# Fitting a minibinder to RpfG

Prolines and aromatic rings offer a binder nonpolar surface to cover, but nearby charged and polar groups need either water or a new partner. A site on the cyclic di-GMP phosphodiesterase response regulator RpfG, from a Thermoflexales bacterium, posed both demands to a helical minibinder of 67 residues.

Target sequence: MVDPISPSSQVQARILIVDDHPNTGFTLARILEGIRPPVEILIALNGQEALASVGAGVDILIVDYLMPDMTGLELIEQLRALPIRRPARTILISAHYSAELVELSQRVQVDDYLVKPVYPKQIRGLVEGVLCDLQSGKVKVATNESPADQGPSELNDAALEQIDVHEE

Starting binder: MSPRVRRKYRKLLREIKDPKMRKFFFEFIKENFSKRKDFSDDELEEYLEAAKKSVDSVEFKKLYLNQ

Predicted structure:
Amino acid sequence: MVDPISPSSQVQARILIVDDHPNTGFTLARILEGIRPPVEILIALNGQEALASVGAGVDILIVDYLMPDMTGLELIEQLRALPIRRPARTILISAHYSAELVELSQRVQVDDYLVKPVYPKQIRGLVEGVLCDLQSGKVKVATNESPADQGPSELNDAALEQIDVHEE
Amino acid sequence: MSPRVRRKYRKLLREIKDPKMRKFFFEFIKENFSKRKDFSDDELEEYLEAAKKSVDSVEFKKLYLNQ
């Protein structure tokens, strides 16, 4: 399925942002909303809202460490105890750097630990990396893909950006 | 904050007409801006624009009124 010629409204990933600060989650959502391929962004203001919003699972969890009802690490542990698919990427954000928090994050196996305010390019890069990995997790056609996935200029029968989607 | 970014910040702040939303924007930027000085001007302007879109959004206002 190649989308270089048609804008796809198909969502490629679900992102849950959990932060109790009124503006942080929405600001991050605005930073991420232009990402391609398109993503669904869910925002929760606390751990309980996040647990209620996760449904069958999310692909990327971005969670603040300090929240009024539980820490972000506690939320991650509770989500992992649910019978749902686990996020491909778990990103902890925090208002301050702490070597103790880094150590706790590693013990909980958080994928990334970022200090607020989060750099726009950094968070977009992390999300884009997950989207790339998710596409690779769908069996790729064994083609020598050209670097021009988007509307390649090879208009002959040698258009090699062919990709199939194969359910494993 | 560079003079370019400060002018952008002031412009965005003036564009927010609702006093309550102006307060949310002001406090959010003050808290985050004063703690970090390693953003480039482009990144900081992008952050400012995103924060402004946030407080202008129906979703943010609706959530605030709900809770």

All structures here were modeled, and the effects on binding are computed estimates that no experiment has tested. In each round, a script changed the best design so far, and the variant was compared with that design.

## Round 1: E46R and F60L

E46R with F60L: a far worse predicted binder. E46 had formed a salt bridge with target R124, while F60 lay against target P22, N23 and F26. The variant could not be placed reliably. Charge repulsion and the missing ring were both plausible causes.

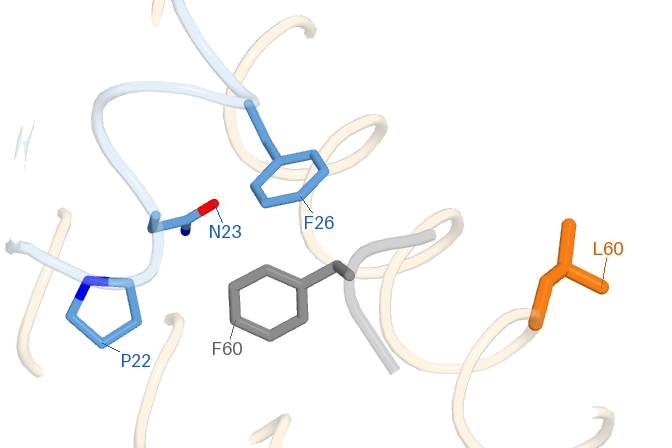
F60L overlaid on the earlier pose, with the old side chain gray, the new one orange, and target P22, N23 and F26 blue. Here and below, any dashes link polar atoms that lie close in one sampled model; the text follows the consensus of the predictions, so the two can differ.

## Round 2: A50L

A50L appeared to impair binding in the model. The alanine had rested against target I31, and leucine left the binding pose uncertain. There may have been too little room for a larger side chain.

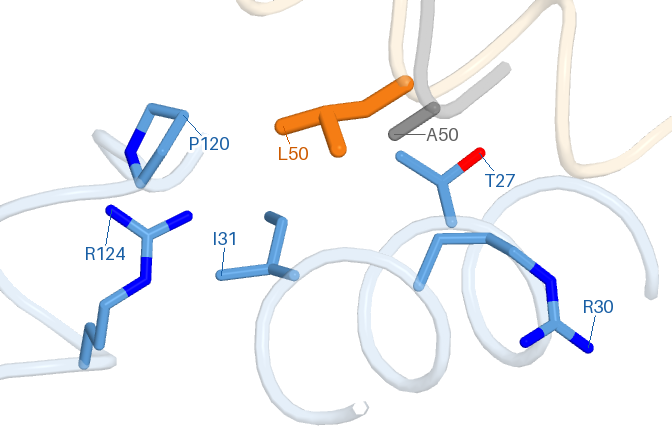
A50L with target T27, R30, I31, P120 and R124.

## Round 3: R36D and A50S

The binder was modified through R36D and A50S, and its predicted affinity fell. R36 had contacted target P117 and Y119, hydrogen bonding to Y119 and the V115 backbone. No dependable pose emerged. Aspartate may have lacked arginine's reach and hydrogen bond donors, or serine may have suited nonpolar target I31 poorly.

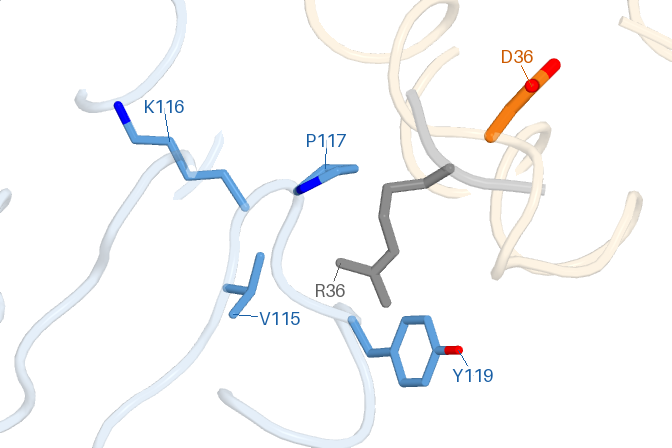
R36D beside target V115, K116, P117 and Y119.

## Round 4: E43D

E43D: essentially no change in predicted binding. The shorter acid still leaned on target Y119. Binder F39 gained contact with target P120, while binder E59 lost its salt bridge to target R30. The change was not kept.

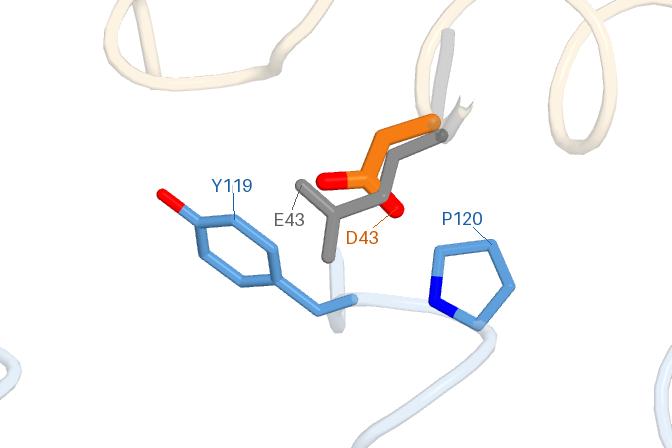
E43D near target Y119 and P120, with the old binder overlaid on the new pose.

## Round 5: N32F, D38L and Y47S

N32F, D38L and Y47S appeared to impair modeled binding severely. N32 had touched target P117, D38 had hydrogen bonded to target Y119, and Y47 had spanned target T27, I31, P117 and P120. Losing that broad tyrosine ring was a likely cost, but the combined changes and an unreliable pose left the cause open.

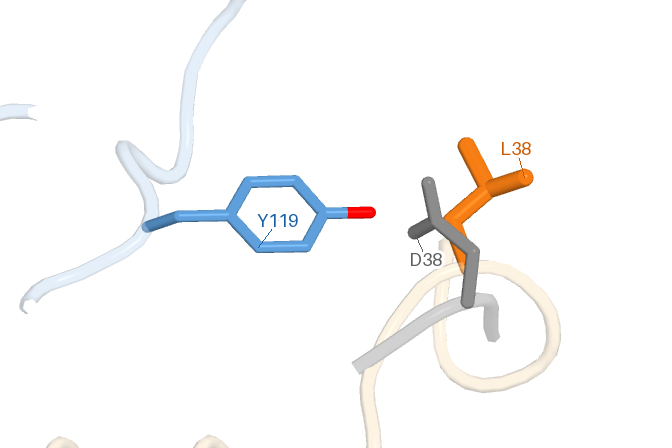
D38L overlaid on the earlier pose beside target Y119.

## Round 6: R36I, E43S and F60L

With R36I, E43S and F60L, the binder's computed affinity fell. Isoleucine could not supply arginine's side-chain hydrogen bonds, serine shortened a residue that had touched target Y119, and leucine replaced the ring against target F26. Any of these might have contributed, and the model settled on no clear arrangement.

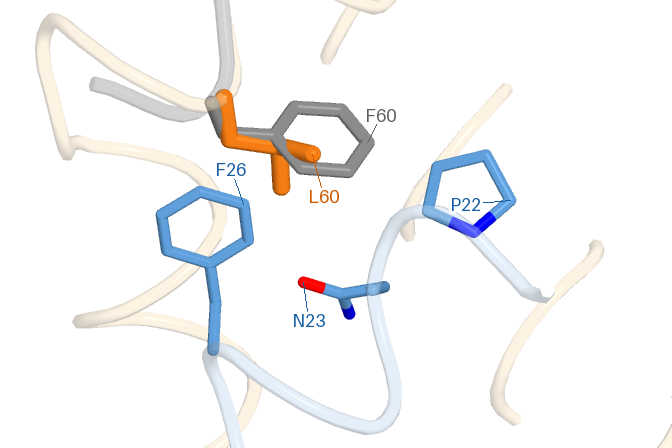
F60L with target P22, N23 and F26.

## Round 7: A51L

A51L: a worse binder, by prediction. A51 had only grazed target T27, yet leucine left no trustworthy pose. As at neighboring position 50, extra bulk may have kept the binder's third helix from approaching closely.

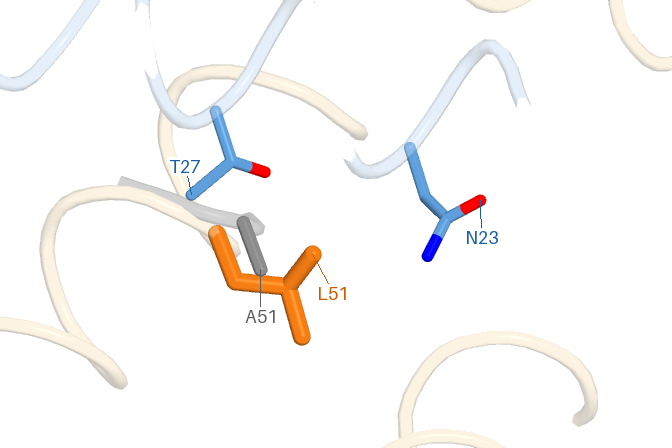
A51L near target N23 and T27.

## Round 8: N32Q

N32Q appeared to improve predicted binding. Glutamine kept the amide, added a methylene and met target P117 just as asparagine had. Binder E43 gained contact with target K121, and binder L63 with target P22, although E59 lost its salt bridge to target R30. The extra reach may have let the interface settle differently. This became the best design so far.

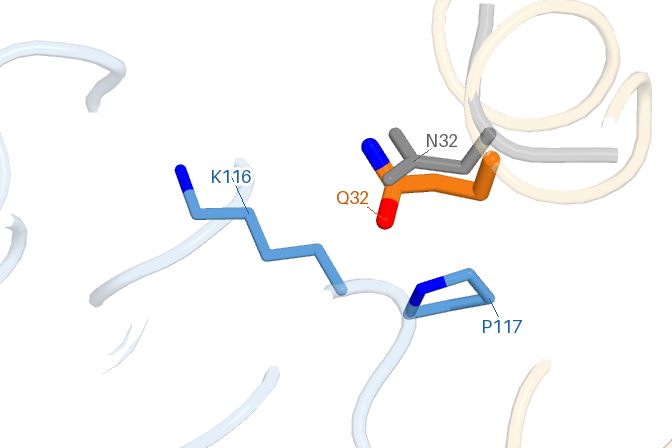
N32Q beside target K116 and P117.

## Round 9: E46Q

The binder was altered through E46Q, and its expected affinity fell. Contact with target P120 survived, but the salt bridge to target R124 became a hydrogen bond, and binder D38 lost its backbone hydrogen bond to target Y119. Because glutamine closely matches glutamate in shape, the result suggested that the negative charge mattered.

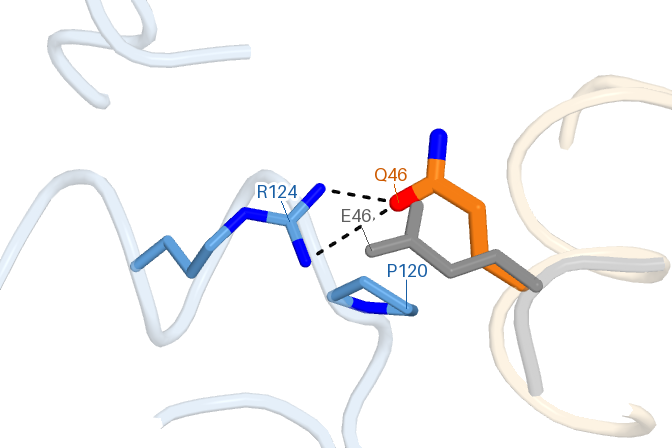
E46Q with target P120 and R124.

## Round 10: E43N and V55A

E43N with V55A: a worse predicted binder. N43 kept glutamate's contacts with target P120 and K121, including the hydrogen bond to the K121 backbone, and added target Y119. Position 55 skimmed target N23 either way. The cost may have lain elsewhere, as binder D38 lost its bond to target Y119 and binder Y64 left target P22.

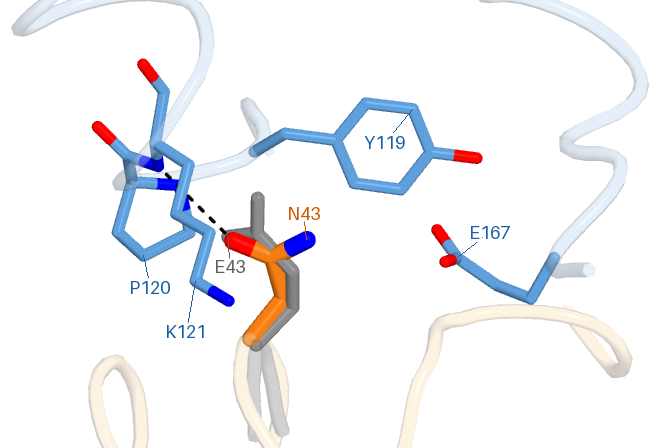
E43N near target Y119, P120 and K121, with the old binder overlaid on the new pose.

## Round 11: K35Q and D38F

K35Q and D38F appeared to have no real effect on modeled binding. Where K35 had brushed target A95 and H96, Q35 hydrogen bonded to the A95 backbone. F38 kept the backbone bond to target Y119 and reached target E154. The pose shifted, bringing binder F24 against target H21 and N23, but the added contacts yielded no net gain and the pair was dropped.

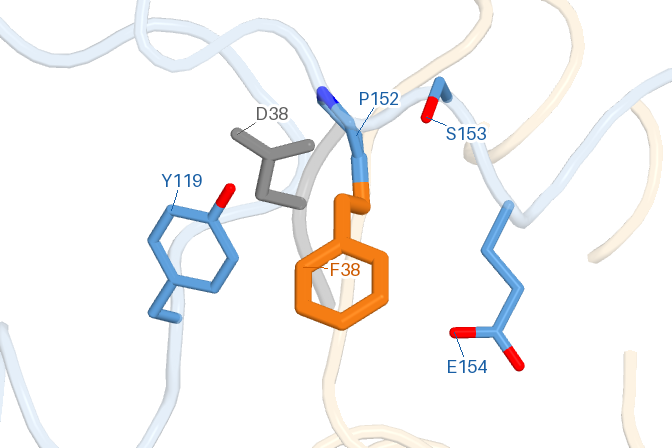
D38F near target Y119 and E154, with the old binder overlaid on the new pose.

## Round 12: E59M

With E59M, the binder's predicted affinity fell sharply. Glutamate had rested on target F26, whereas methionine found no lasting partner despite being more hydrophobic. Binder F24 gained target N23, but binder L63 lost target P22 and D38 lost its bond to target Y119, suggesting a disturbance beyond the changed residue.

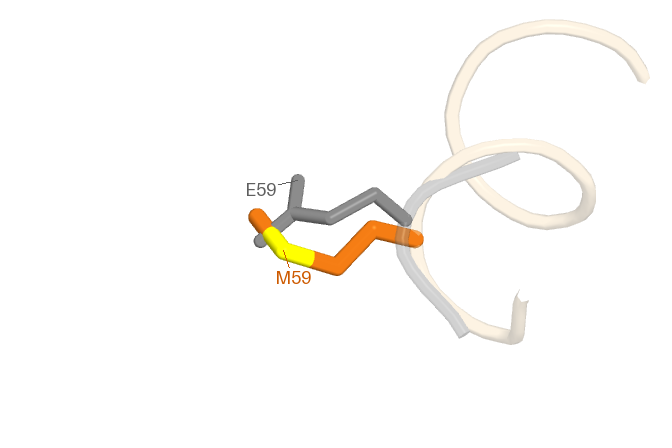
E59M, with the old binder overlaid on the new pose and no target residue close enough to draw.

## Round 13: E43V

E43V: about the same predicted binding. Valine retained target P120 but gave up the packing and hydrogen bond with target K121. Binder F28 and D38 also lost contacts. New hydrogen bonds, from the binder's F24 backbone to target N23 and from Y47 to the target's V118 backbone, may have compensated. Valine was not adopted.

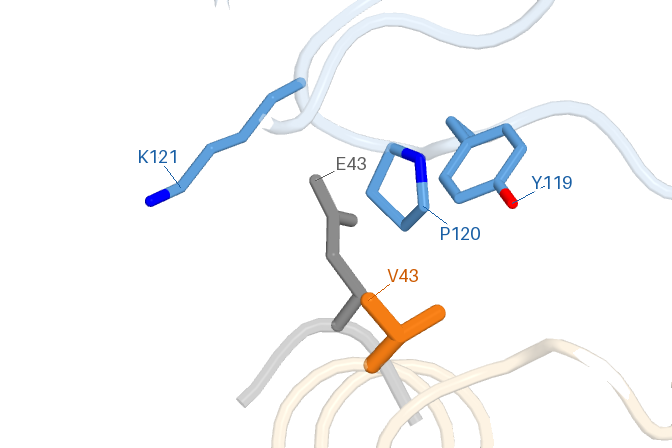
E43V with target Y119, P120 and K121.

## Round 14: D38E, E46D and K53Y

D38E, E46D and K53Y appeared to impair computed binding. E38 lost the backbone bond to target Y119, while Y53 lay on target R30 as lysine had. D46 still touched target P120 but formed no salt bridge with R124, perhaps because it was too short. Other contacts shifted too, with binder L63 and Y64 leaving target P22, so no single change could be blamed.

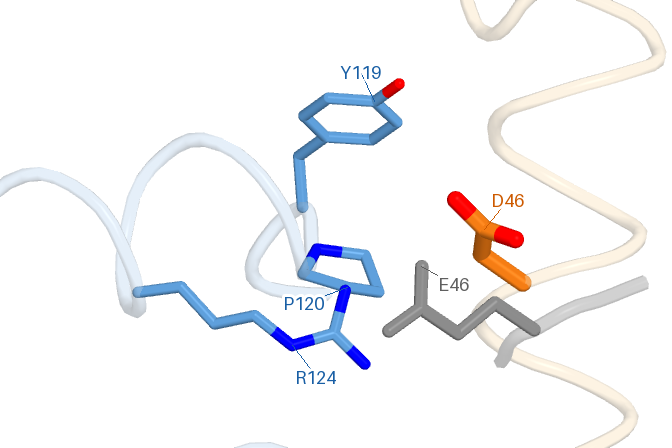
E46D with target Y119, P120 and R124.

## Round 15: E59Y

The binder was modified through E59Y, and its modeled affinity fell. Tyrosine failed to keep glutamate's contact with target F26. Binder F24 gained target N23, but Y64 lost target P22 and D38 lost its bond to target Y119. Like methionine, this less polar replacement may have unsettled the binder's fourth helix.

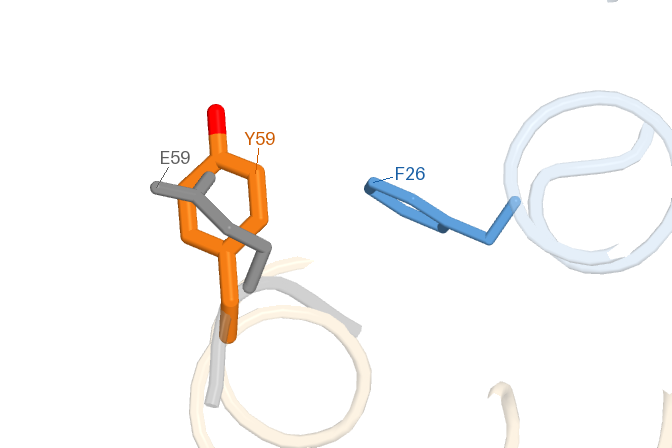
E59Y near target F26.

## Round 16: F25M, F39L and A51L

F25M, F39L and A51L: a far worse predicted binder, with no credible pose. Binder F25 had made no consistent target contact, F39 had covered target P117 and Y119, and A51 had sat just beside target T27. A51L had already been unfavorable alone, and removing the rings may have further disrupted the interface or the binder's own fold.

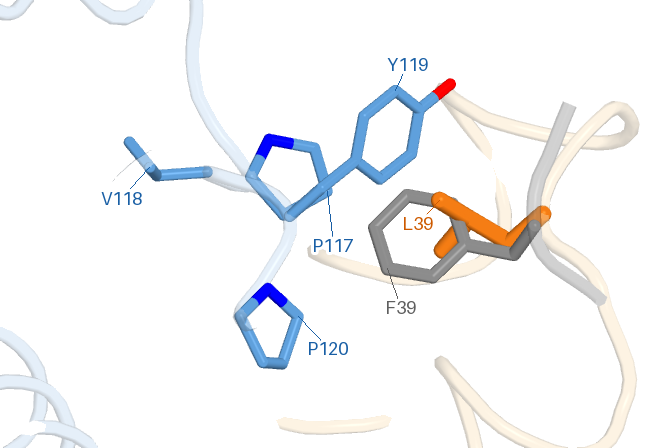
F39L overlaid on the earlier pose beside target P117, V118, Y119 and P120.

## Round 17: K8F, F24L and S57T

K8F, F24L and S57T appeared to improve binding in the model. Position 8 had no stable target contact before or after, and position 24 only brushed target N23. T57 grazed target F26, as serine had, and now R30 as well. Binder F28 lost target H21. These contacts did not explain the gain, but all three changes entered the best design so far.

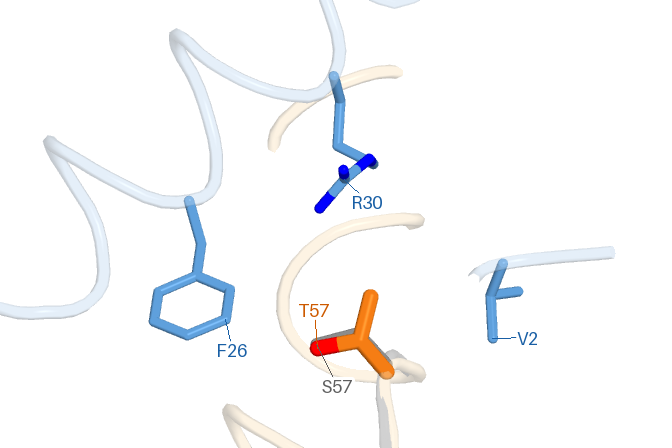
S57T near target V2, F26 and R30, with the old binder overlaid on the new pose.

## Round 18: E43D and S54G

Through E43D and S54G, the binder's predicted affinity rose. D43 let go of target Y119 but kept P120, K121 and the hydrogen bond to the K121 backbone. S54 had pressed on target F26, whereas glycine only skimmed F26 and R30. Binder A50 and A51 both gained packing against target T27, while Y47 lost target I31.

Removing the serine side chain may have let the third helix sit closer. E43D alone had been neutral, though in an earlier design, so glycine's role remained an inference. Both changes were kept.

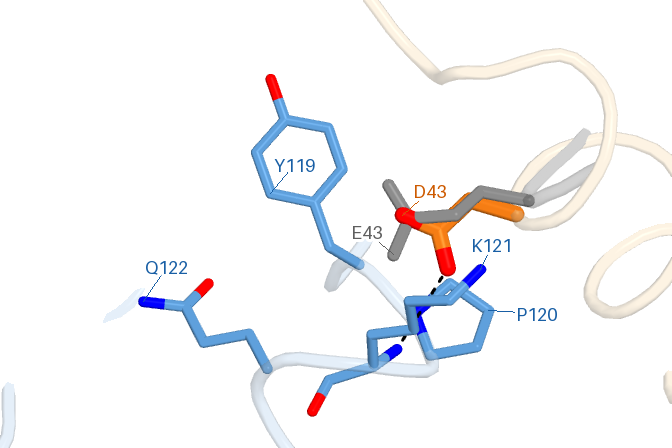
E43D with target Y119, P120, K121 and Q122.

## The final design

The best design overall came from round 18 and carried K8F, F24L, N32Q, E43D, S54G and S57T. It was predicted to bind far better than the starting design, with a confidently modeled interface.

Final binder: MSPRVRRFYRKLLREIKDPKMRKLFFEFIKEQFSKRKDFSDDDLEEYLEAAKKGVDTVEFKKLYLNQ

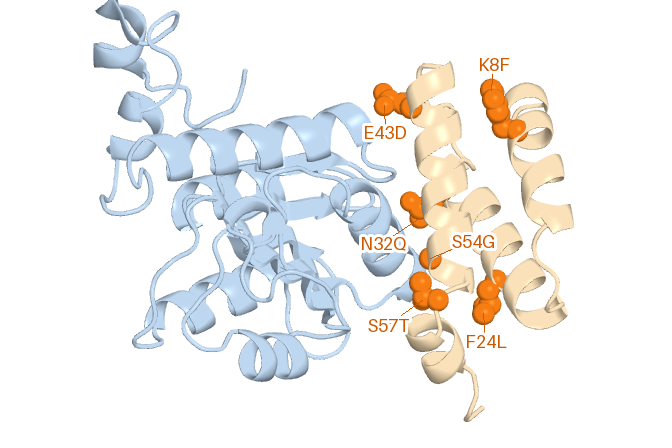
The final complex, with the target pale blue, the binder pale orange and side chains that differ from the start as orange spheres.

## What this target wants from a binder

The predictions favored aromatic and nonpolar cover for two target patches. Binder F33, F39 and Y47, joined by Q32 and K37, covered the patch formed by target P117, Y119 and P120. Glutamine at 32 was the only change to improve predicted binding on its own. Binder F28, F60, L63 and Y64 covered the patch around target P22, N23 and F26. Variants that replaced F39, Y47 or F60 all fared worse, though each carried other changes too.

Between the patches, the models favored small residues facing the target helix that bears F26, T27 and I31: alanine at binder positions 50 and 51, and possibly glycine at 54. They also preferred glutamate at 46, whose charge and length suited target R124, and glutamate at 59 beside target F26. Binder position 43 was more forgiving, accepting aspartate or valine.

By these predictions, the changes to avoid were leucine at 50 or 51, methionine or tyrosine at 59, any that broke the salt bridge from 46, and probably any that removed the rings at 39, 47 or 60.